Q: What is the target?

A: A bacterial NUDIX hydrolase, here paired with a nanobody.

Q: The target sequence is: MQPKWLDWAQKLQAIAQNGLAFTENPFDVERFEKISQIAAEIIATHTDTEPSFISDLFAGDVGYATPKIDVRGAVFRDNKILLVQEKFDGLWTLPGGWADIGESPSEAVTKEVFEESGYKTRAVKLLAVYDRIKQGHPPFPYHLYKLFFLCEITGGTPTTSLETDAVEFFAEDEIPELSFDRVLPQQIKRLFTHYRHPDLPTDFD

The starting nanobody is: QLQLVESGGGLVQAGGSMRLSCAASRNINNYYMGWHRQAPGKQRELVAKILMGSTTYADSVKGRFTISRDNTKNTVYLQMNSLKVEDTAVYYCAARPISNNKTYWGQGTQVTVSS

A model of the two together, with the target as the first chain:
Amino acid sequence: MQPKWLDWAQKLQAIAQNGLAFTENPFDVERFEKISQIAAEIIATHTDTEPSFISDLFAGDVGYATPKIDVRGAVFRDNKILLVQEKFDGLWTLPGGWADIGESPSEAVTKEVFEESGYKTRAVKLLAVYDRIKQGHPPFPYHLYKLFFLCEITGGTPTTSLETDAVEFFAEDEIPELSFDRVLPQQIKRLFTHYRHPDLPTDFD
Amino acid sequence: QLQLVESGGGLVQAGGSMRLSCAASRNINNYYMGWHRQAPGKQRELVAKILMGSTTYADSVKGRFTISRDNTKNTVYLQMNSLKVEDTAVYYCAARPISNNKTYWGQGTQVTVSS
Repeated sequence: MQPKWLDWAQKLQAIAQNGLAFTENPFDVERFEKISQIAAEIIATHTDTEPSFISDLFAGDVGYATPKIDVRGAVFRDNKILLVQEKFDGLWTLPGGWADIGESPSEAVTKEVFEESGYKTRAVKLLAVYDRIKQGHPPFPYHLYKLFFLCEITGGTPTTSLETDAVEFFAEDEIPELSFDRVLPQQIKRLFTHYRHPDLPTDFD
Repeated sequence: QLQLVESGGGLVQAGGSMRLSCAASRNINNYYMGWHRQAPGKQRELVAKILMGSTTYADSVKGRFTISRDNTKNTVYLQMNSLKVEDTAVYYCAARPISNNKTYWGQGTQVTVSS
């Protein structure tokens, strides 16, 4: 899925980060710092970037290394799915984003749906949990698990925001150009399958 | 909170070259960075974007424009070659966090291409 050099660098950085989080041995600290530097050099070499720039990127994630959590809301109405158009590149995606510390998964997804689309919703079912790496998304510096929730409208009005240019429901055969960084066509198709077959168990990989 | 300041715009003859710069007020590692443009009477359109050296260009500028970043200066560039009159627009620097959809915009810099 992603290039081997990125996979190796991410794993080396995670090992170093975990070591630094838990060791007090100064020789081990030195070893883990060297591993982290090597990981940064691998990424820098393949991205025409300075190692210090990559090291600064990773400096904001301390403690035990874990995947980040991305939540996505599947809101259906009249056999169509809600998508939002991103201001940055004009591509379409499911409303969602990374969960913040202090939020349950359902709180995170309903907040993101509201902020990006104006719809108030209730999360009613976890439809899928996917490893982003296994799904075939473009390369990305962080490892993510992606959680897809079925969300039912409870109120609100469709509203664009500082983050979005448009909010619209699309039929399965009319899906616009998607932001592949955030959602893939096969994922949308799978969400429609869950919509049509509500007894299906949650997908996971 | 993130502030973006463009520079380098101005008047240039068709066939000429120009380099735009976008200075960020802080570290931009966690952002997709991009350039947009808006010609008079037109909608704003993405020109180029970059994350970790991976670049994407609008079809109308492929082969003529290059986006790059200088990591020591928190600066993103747009090198514009073989300029055409239809490239005349206000050019905006944009940043979007990798973690959400919030987009930060610069104030824009005018590029005018004369025949």

Where do they meet?

A: At a site combining the target's aromatic Phe53, Phe88, Trp98 and Phe140 with its charged Glu86, Glu116, Glu163 and Arg182. Numbering runs sequentially along each chain, without an antibody scheme. All structures and outcomes here are computed estimates awaiting experimental confirmation.

Q: In the first trial, is N29D/Y32R/N100Q/K102R a stronger or weaker binder than the start?

A: Weaker, by prediction. Originally, binder Asn29 touches target Phe53, and binder Tyr32 lies against target Phe88 and hydrogen-bonds to Asp181. Binder Asn100 and Lys102 meet target Arg182 and Glu163. The variant cannot be placed reliably, so its contacts offer no explanation.

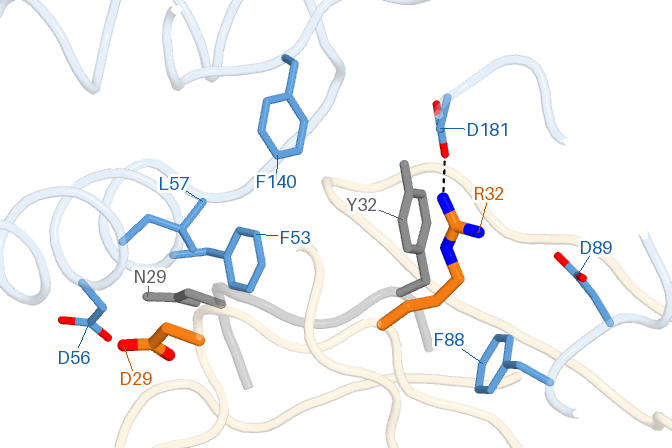
N29D and Y32R near target Phe53, Phe88 and Asp181, with old side chains gray, new ones orange and target residues blue. These views use one predicted model apiece and draw its polar contacts as dashes; only those that persist from model to model count as bonds in the text.

Q: With S99F, would the binder hold on more firmly?

A: No, about as firmly in the model. In CDR3, serine rests on target Trp98, with a hydrogen bond between their backbones. Phenylalanine keeps the packing but loses that bond, and binder Asn100 loses its bond to target Arg182. Aromatic contact may compensate.

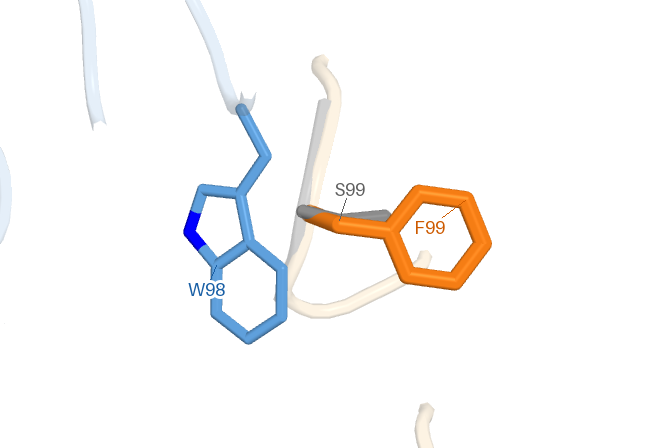
S99F beside target Trp98.

Q: Does N101S do anything to binding?

A: Yes, it is predicted to strengthen it. This CDR3 asparagine hydrogen-bonds to target Glu116 and Arg182, whereas serine bonds to Glu86 and Glu116. A small hydroxyl may fit better between the carboxylates. Elsewhere, binder Leu51 gains contact with target Phe140, while binder Asn100 loses its backbone bond. This variant becomes the parent, the design that further mutations build on.

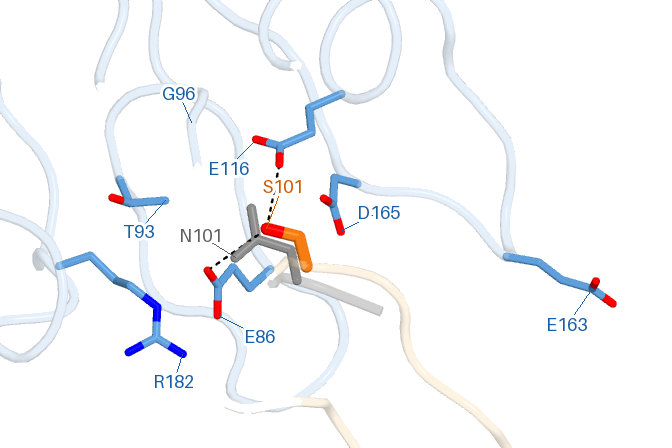
N101S among target Glu86, Glu116 and Arg182.

Q: Would N29A/N30D/S101N/T103Y bind better or worse than that parent?

A: Worse, as computed. In the parent, binder Asn29 and Asn30 hydrogen-bond to the target's Asp56 backbone and Tyr142, and binder Thr103 touches target Phe88. Undoing Ser101 plausibly contributes, but no dependable pose emerges to show what changes.

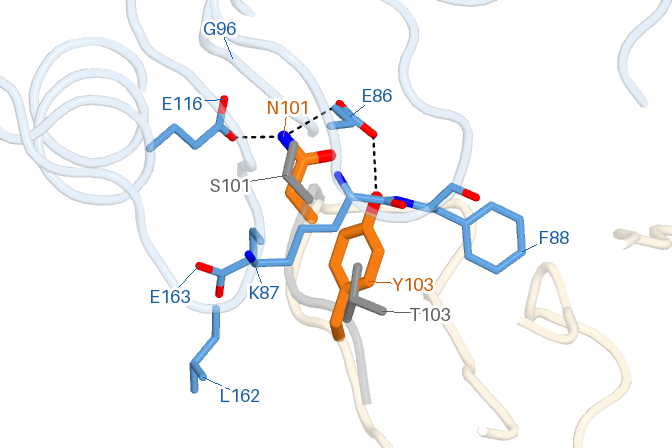
S101N and T103Y near target Glu86, Phe88 and Glu116.

Q: Which better describes N29G/N30D/L51W/T103V, stronger or weaker?

A: Far stronger in prediction, and it becomes the parent. In CDR2, Leu51 touches only target Phe140, while tryptophan spans Phe53 and Phe140. In CDR3, valine keeps threonine's contact with target Phe88 and adds Lys87. Binder positions 29 and 30 give up their hydrogen bonds, but binder Asn27 bonds to target Asp56, and binder Met52 reaches target Thr47. Broader nonpolar packing may explain the gain, though no mutation can be credited alone.

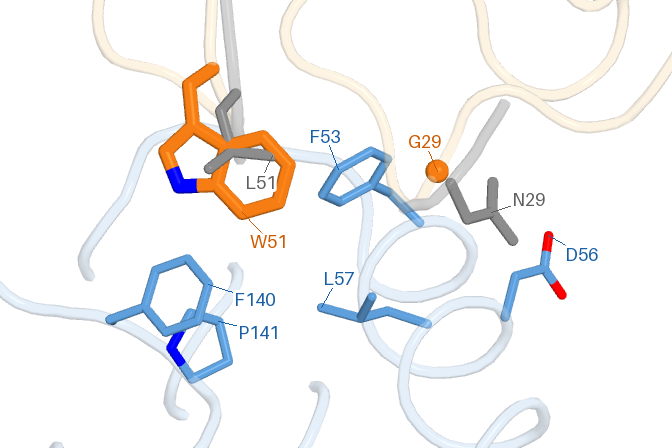
L51W and N29G near target Phe53, Leu57 and Phe140.

Q: Would Y32T/S99T/S101D/V103T grip more firmly?

A: No, the modelled grip is far weaker. Binder Thr32 and Thr99 preserve their predecessors' contacts, but Asp101 puts negative charge near target Glu86 and Glu116, which may outweigh its salt bridge to Arg182. Binder position 103 also loses target Lys87, and binder Trp51 loses target Phe53.

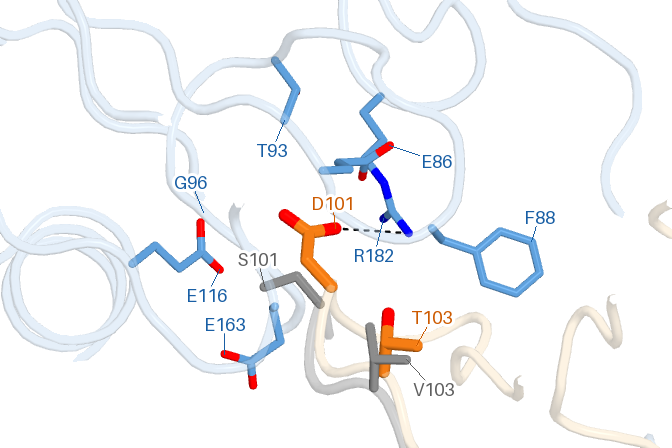
S101D and V103T near target Glu86, Phe88, Glu116 and Arg182.

Q: Does G29D/D30N/Y32A/S101R affect binding?

A: Yes, predicted binding drops sharply. Unlike serine, binder Arg101 forms salt bridges with target Glu86 and Glu116, but it also approaches the target's positive Arg72 and Arg182. Binder Asp29 sits beside negative target Asp56, which loses its bond to binder Asn27. Either repulsion could matter, as could shrinking binder Tyr32 against target Phe88.

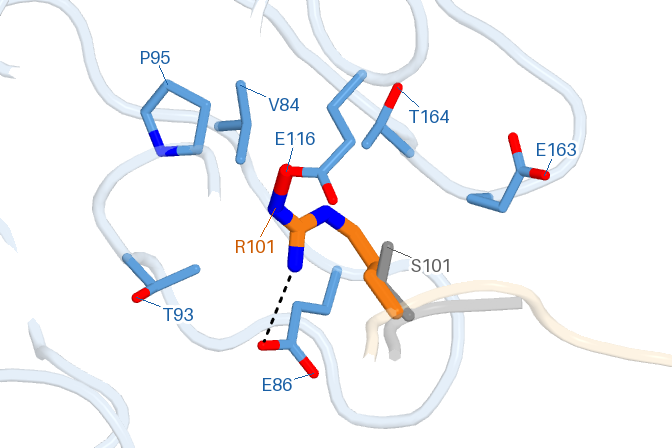
S101R among target Glu86, Glu116 and Glu163.

Q: Would A94G bind better or worse than the parent?

A: Worse, the model suggests. This CDR3 alanine sets its methyl against target Phe88, which glycine hardly reaches, and binder Val103 loses target Lys87. Even a small nonpolar contact appears useful here.

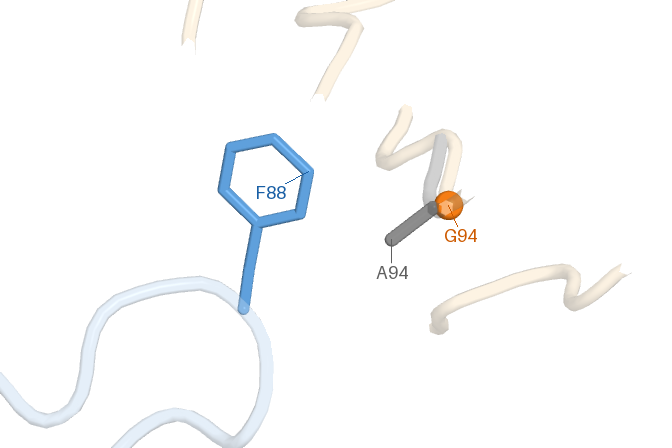
A94G beside target Phe88.

Q: Is G29T/S101G/K102E/V103W a stronger binder or a weaker one?

A: A far weaker one, by prediction. Binder Thr29 and Trp103 touch more of the target than their predecessors, but Gly101 and Glu102 only graze target Glu163. Target Trp98 also loses its packing with binder Ile98 and its backbone bond with binder Ser99. Together, the mutations may unseat CDR3.

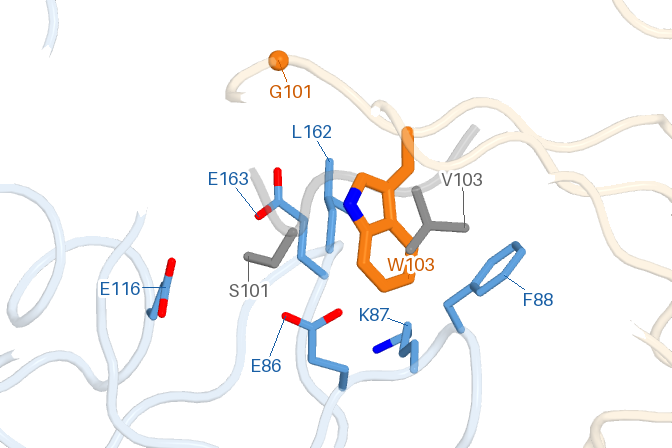
V103W and S101G near target Glu86, Lys87, Phe88 and Glu163.

Q: With D30E, would the hold be firmer?

A: No, it is expected to be about as firm. The CDR1 aspartate just brushes target Leu57, while the longer glutamate rests against it, apparently to little benefit. The parent keeps Asp30.

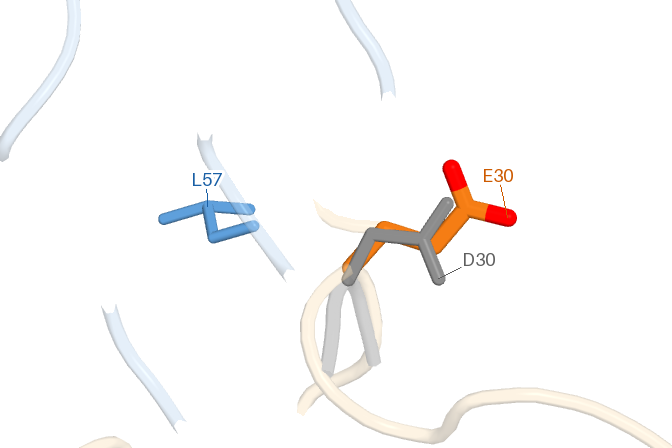
D30E beside target Leu57.

Q: Does R96H change binding at all?

A: Yes, it greatly weakens computed binding. This CDR3 arginine lies on target Phe88 and forms a salt bridge with Glu86. Histidine keeps the ring contact and hydrogen-bonds to target Arg182, but loses the bridge. That charge pair seems worth more than the new bonds, including those from the CDR3 backbone to Arg182.

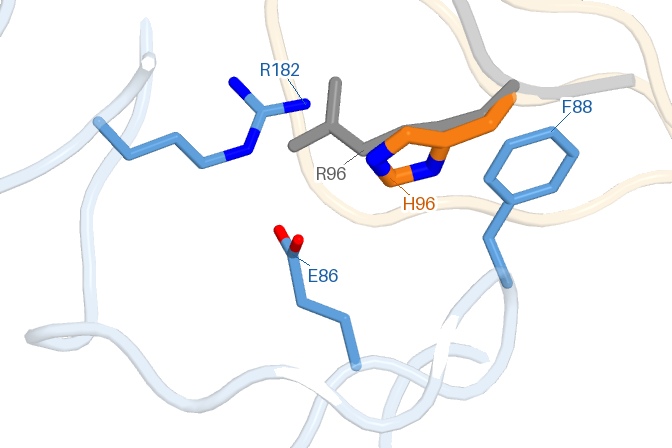
R96H among target Glu86, Phe88 and Arg182.

Q: Would M52H bind better or worse?

A: Far worse in the model. The CDR2 methionine nestles among target Thr47, Thr49, Phe53 and Pro141, whereas histidine meets only Phe53 and Ile54. Binder Trp51 also loses target Phe53. A flexible nonpolar chain probably fits this patch better than a rigid polar ring.

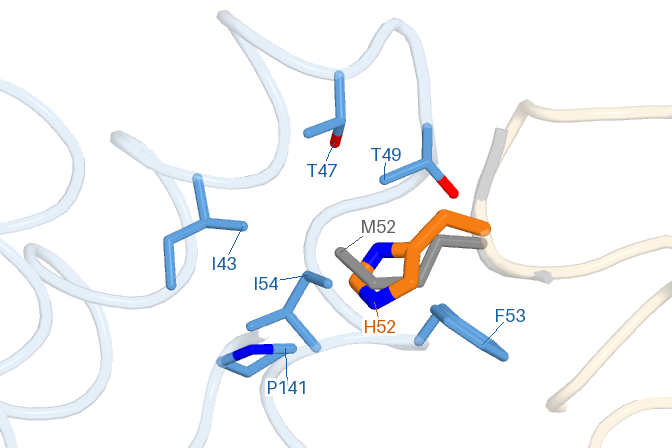
M52H among target Thr47, Thr49, Phe53, Ile54 and Pro141.

Q: Which describes I98W, stronger or weaker?

A: Much weaker, as predicted. The binder's isoleucine contacts target Trp98, Phe140 and Tyr142. Tryptophan loses Tyr142 while reaching target Arg132 and Leu144. Shape may matter more than reach in this aromatic cluster.

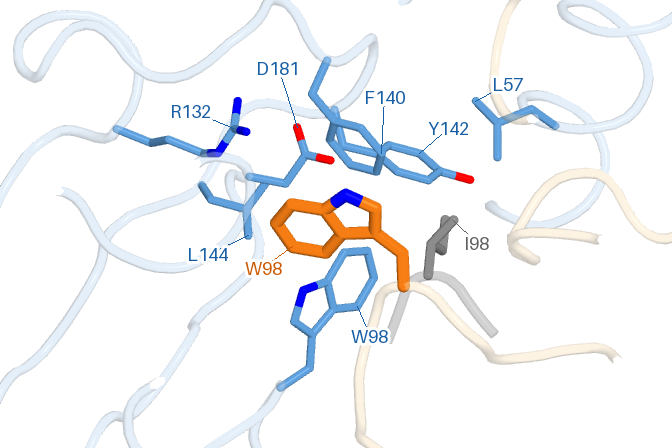
Binder I98W near target Trp98, Arg132, Phe140 and Tyr142.

Q: Would G29Q hold the target more firmly?

A: No, predicted binding stays about level. In CDR1, glutamine settles against target Phe53, Asp56 and Leu57, where glycine makes scant contact, but binder Asn27 loses its bond to Asp56. The effects may cancel, and the parent stays.

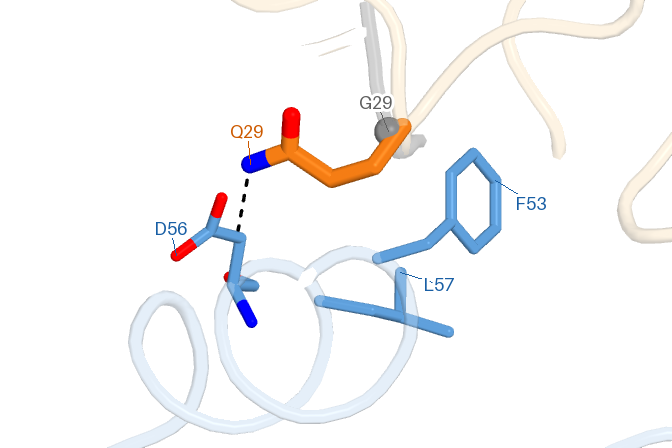
G29Q near target Phe53, Asp56 and Leu57.

Q: Does S99N do anything to binding?

A: Yes, it weakens it in the model. Both serine and asparagine lean on target Trp98 and make the backbone hydrogen bond, so the contacts do not explain the decline.

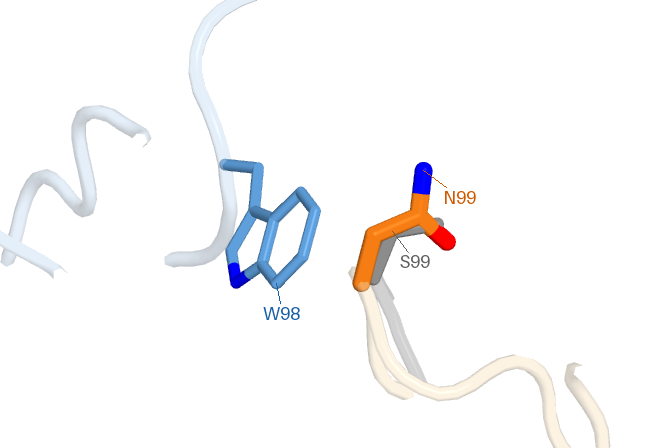
S99N beside target Trp98.

Q: Would G34I/A94L/R96S/S101N bind better or worse?

A: Far worse, by computation. Binder Ile34, Leu94 and Ser96 all touch target Phe88, and binder Asn101 hydrogen-bonds to target Glu116, but the salt bridge to target Glu86 disappears. That loss echoes R96H, although crowding or giving up binder Ser101 could contribute.

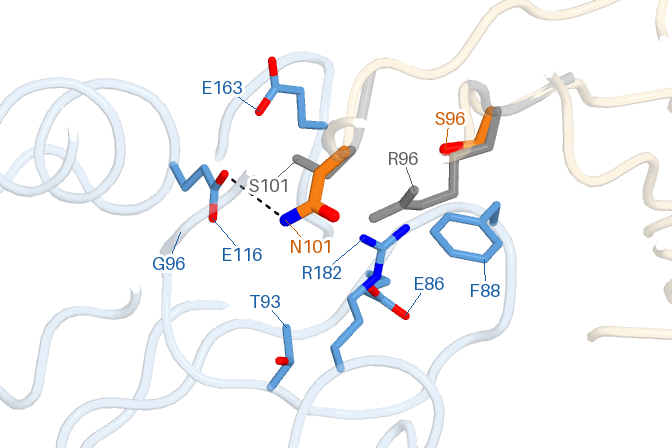
S101N and R96S near target Glu86, Phe88 and Glu116.

Q: Which design ranks highest overall?

A: The one carrying N101S and N29G/N30D/L51W/T103V. It is predicted to bind far better than the start, with moderate confidence in its interface.

Its sequence is: QLQLVESGGGLVQAGGSMRLSCAASRNIGDYYMGWHRQAPGKQRELVAKIWMGSTTYADSVKGRFTISRDNTKNTVYLQMNSLKVEDTAVYYCAARPISNSKVYWGQGTQVTVSS

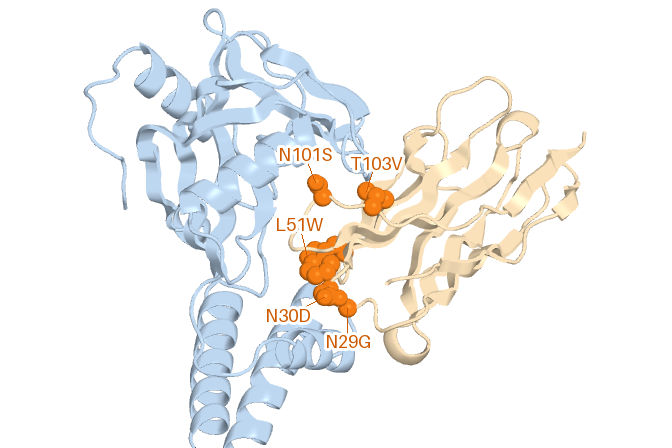
The final complex, with the target pale blue, the binder pale orange and side chains differing from the start as orange spheres.

Q: What does this target want from a binder?

A: The predictions favor well-fitted nonpolar packing on its aromatic residues. In CDR2, that means flexible Met52 beside Trp51, which spans target Phe53 and Phe140, though the tryptophan is never tested alone. In CDR3, it means Ala94 and Val103 against target Phe88, and Ile98 in the aromatic cluster.

For polar contacts, they favor binder Arg96 paired with target Glu86, binder Ser99 along target Trp98, and a small, neutral Ser101 among the target's glutamates. Binder positions 29 and 30 tolerate some variation.

The predictions disfavor histidine at binder position 52 or 96, glycine at 94, tryptophan at 98 and asparagine at 99. Either charge at 101 also looks risky, though that evidence comes only from combined mutations.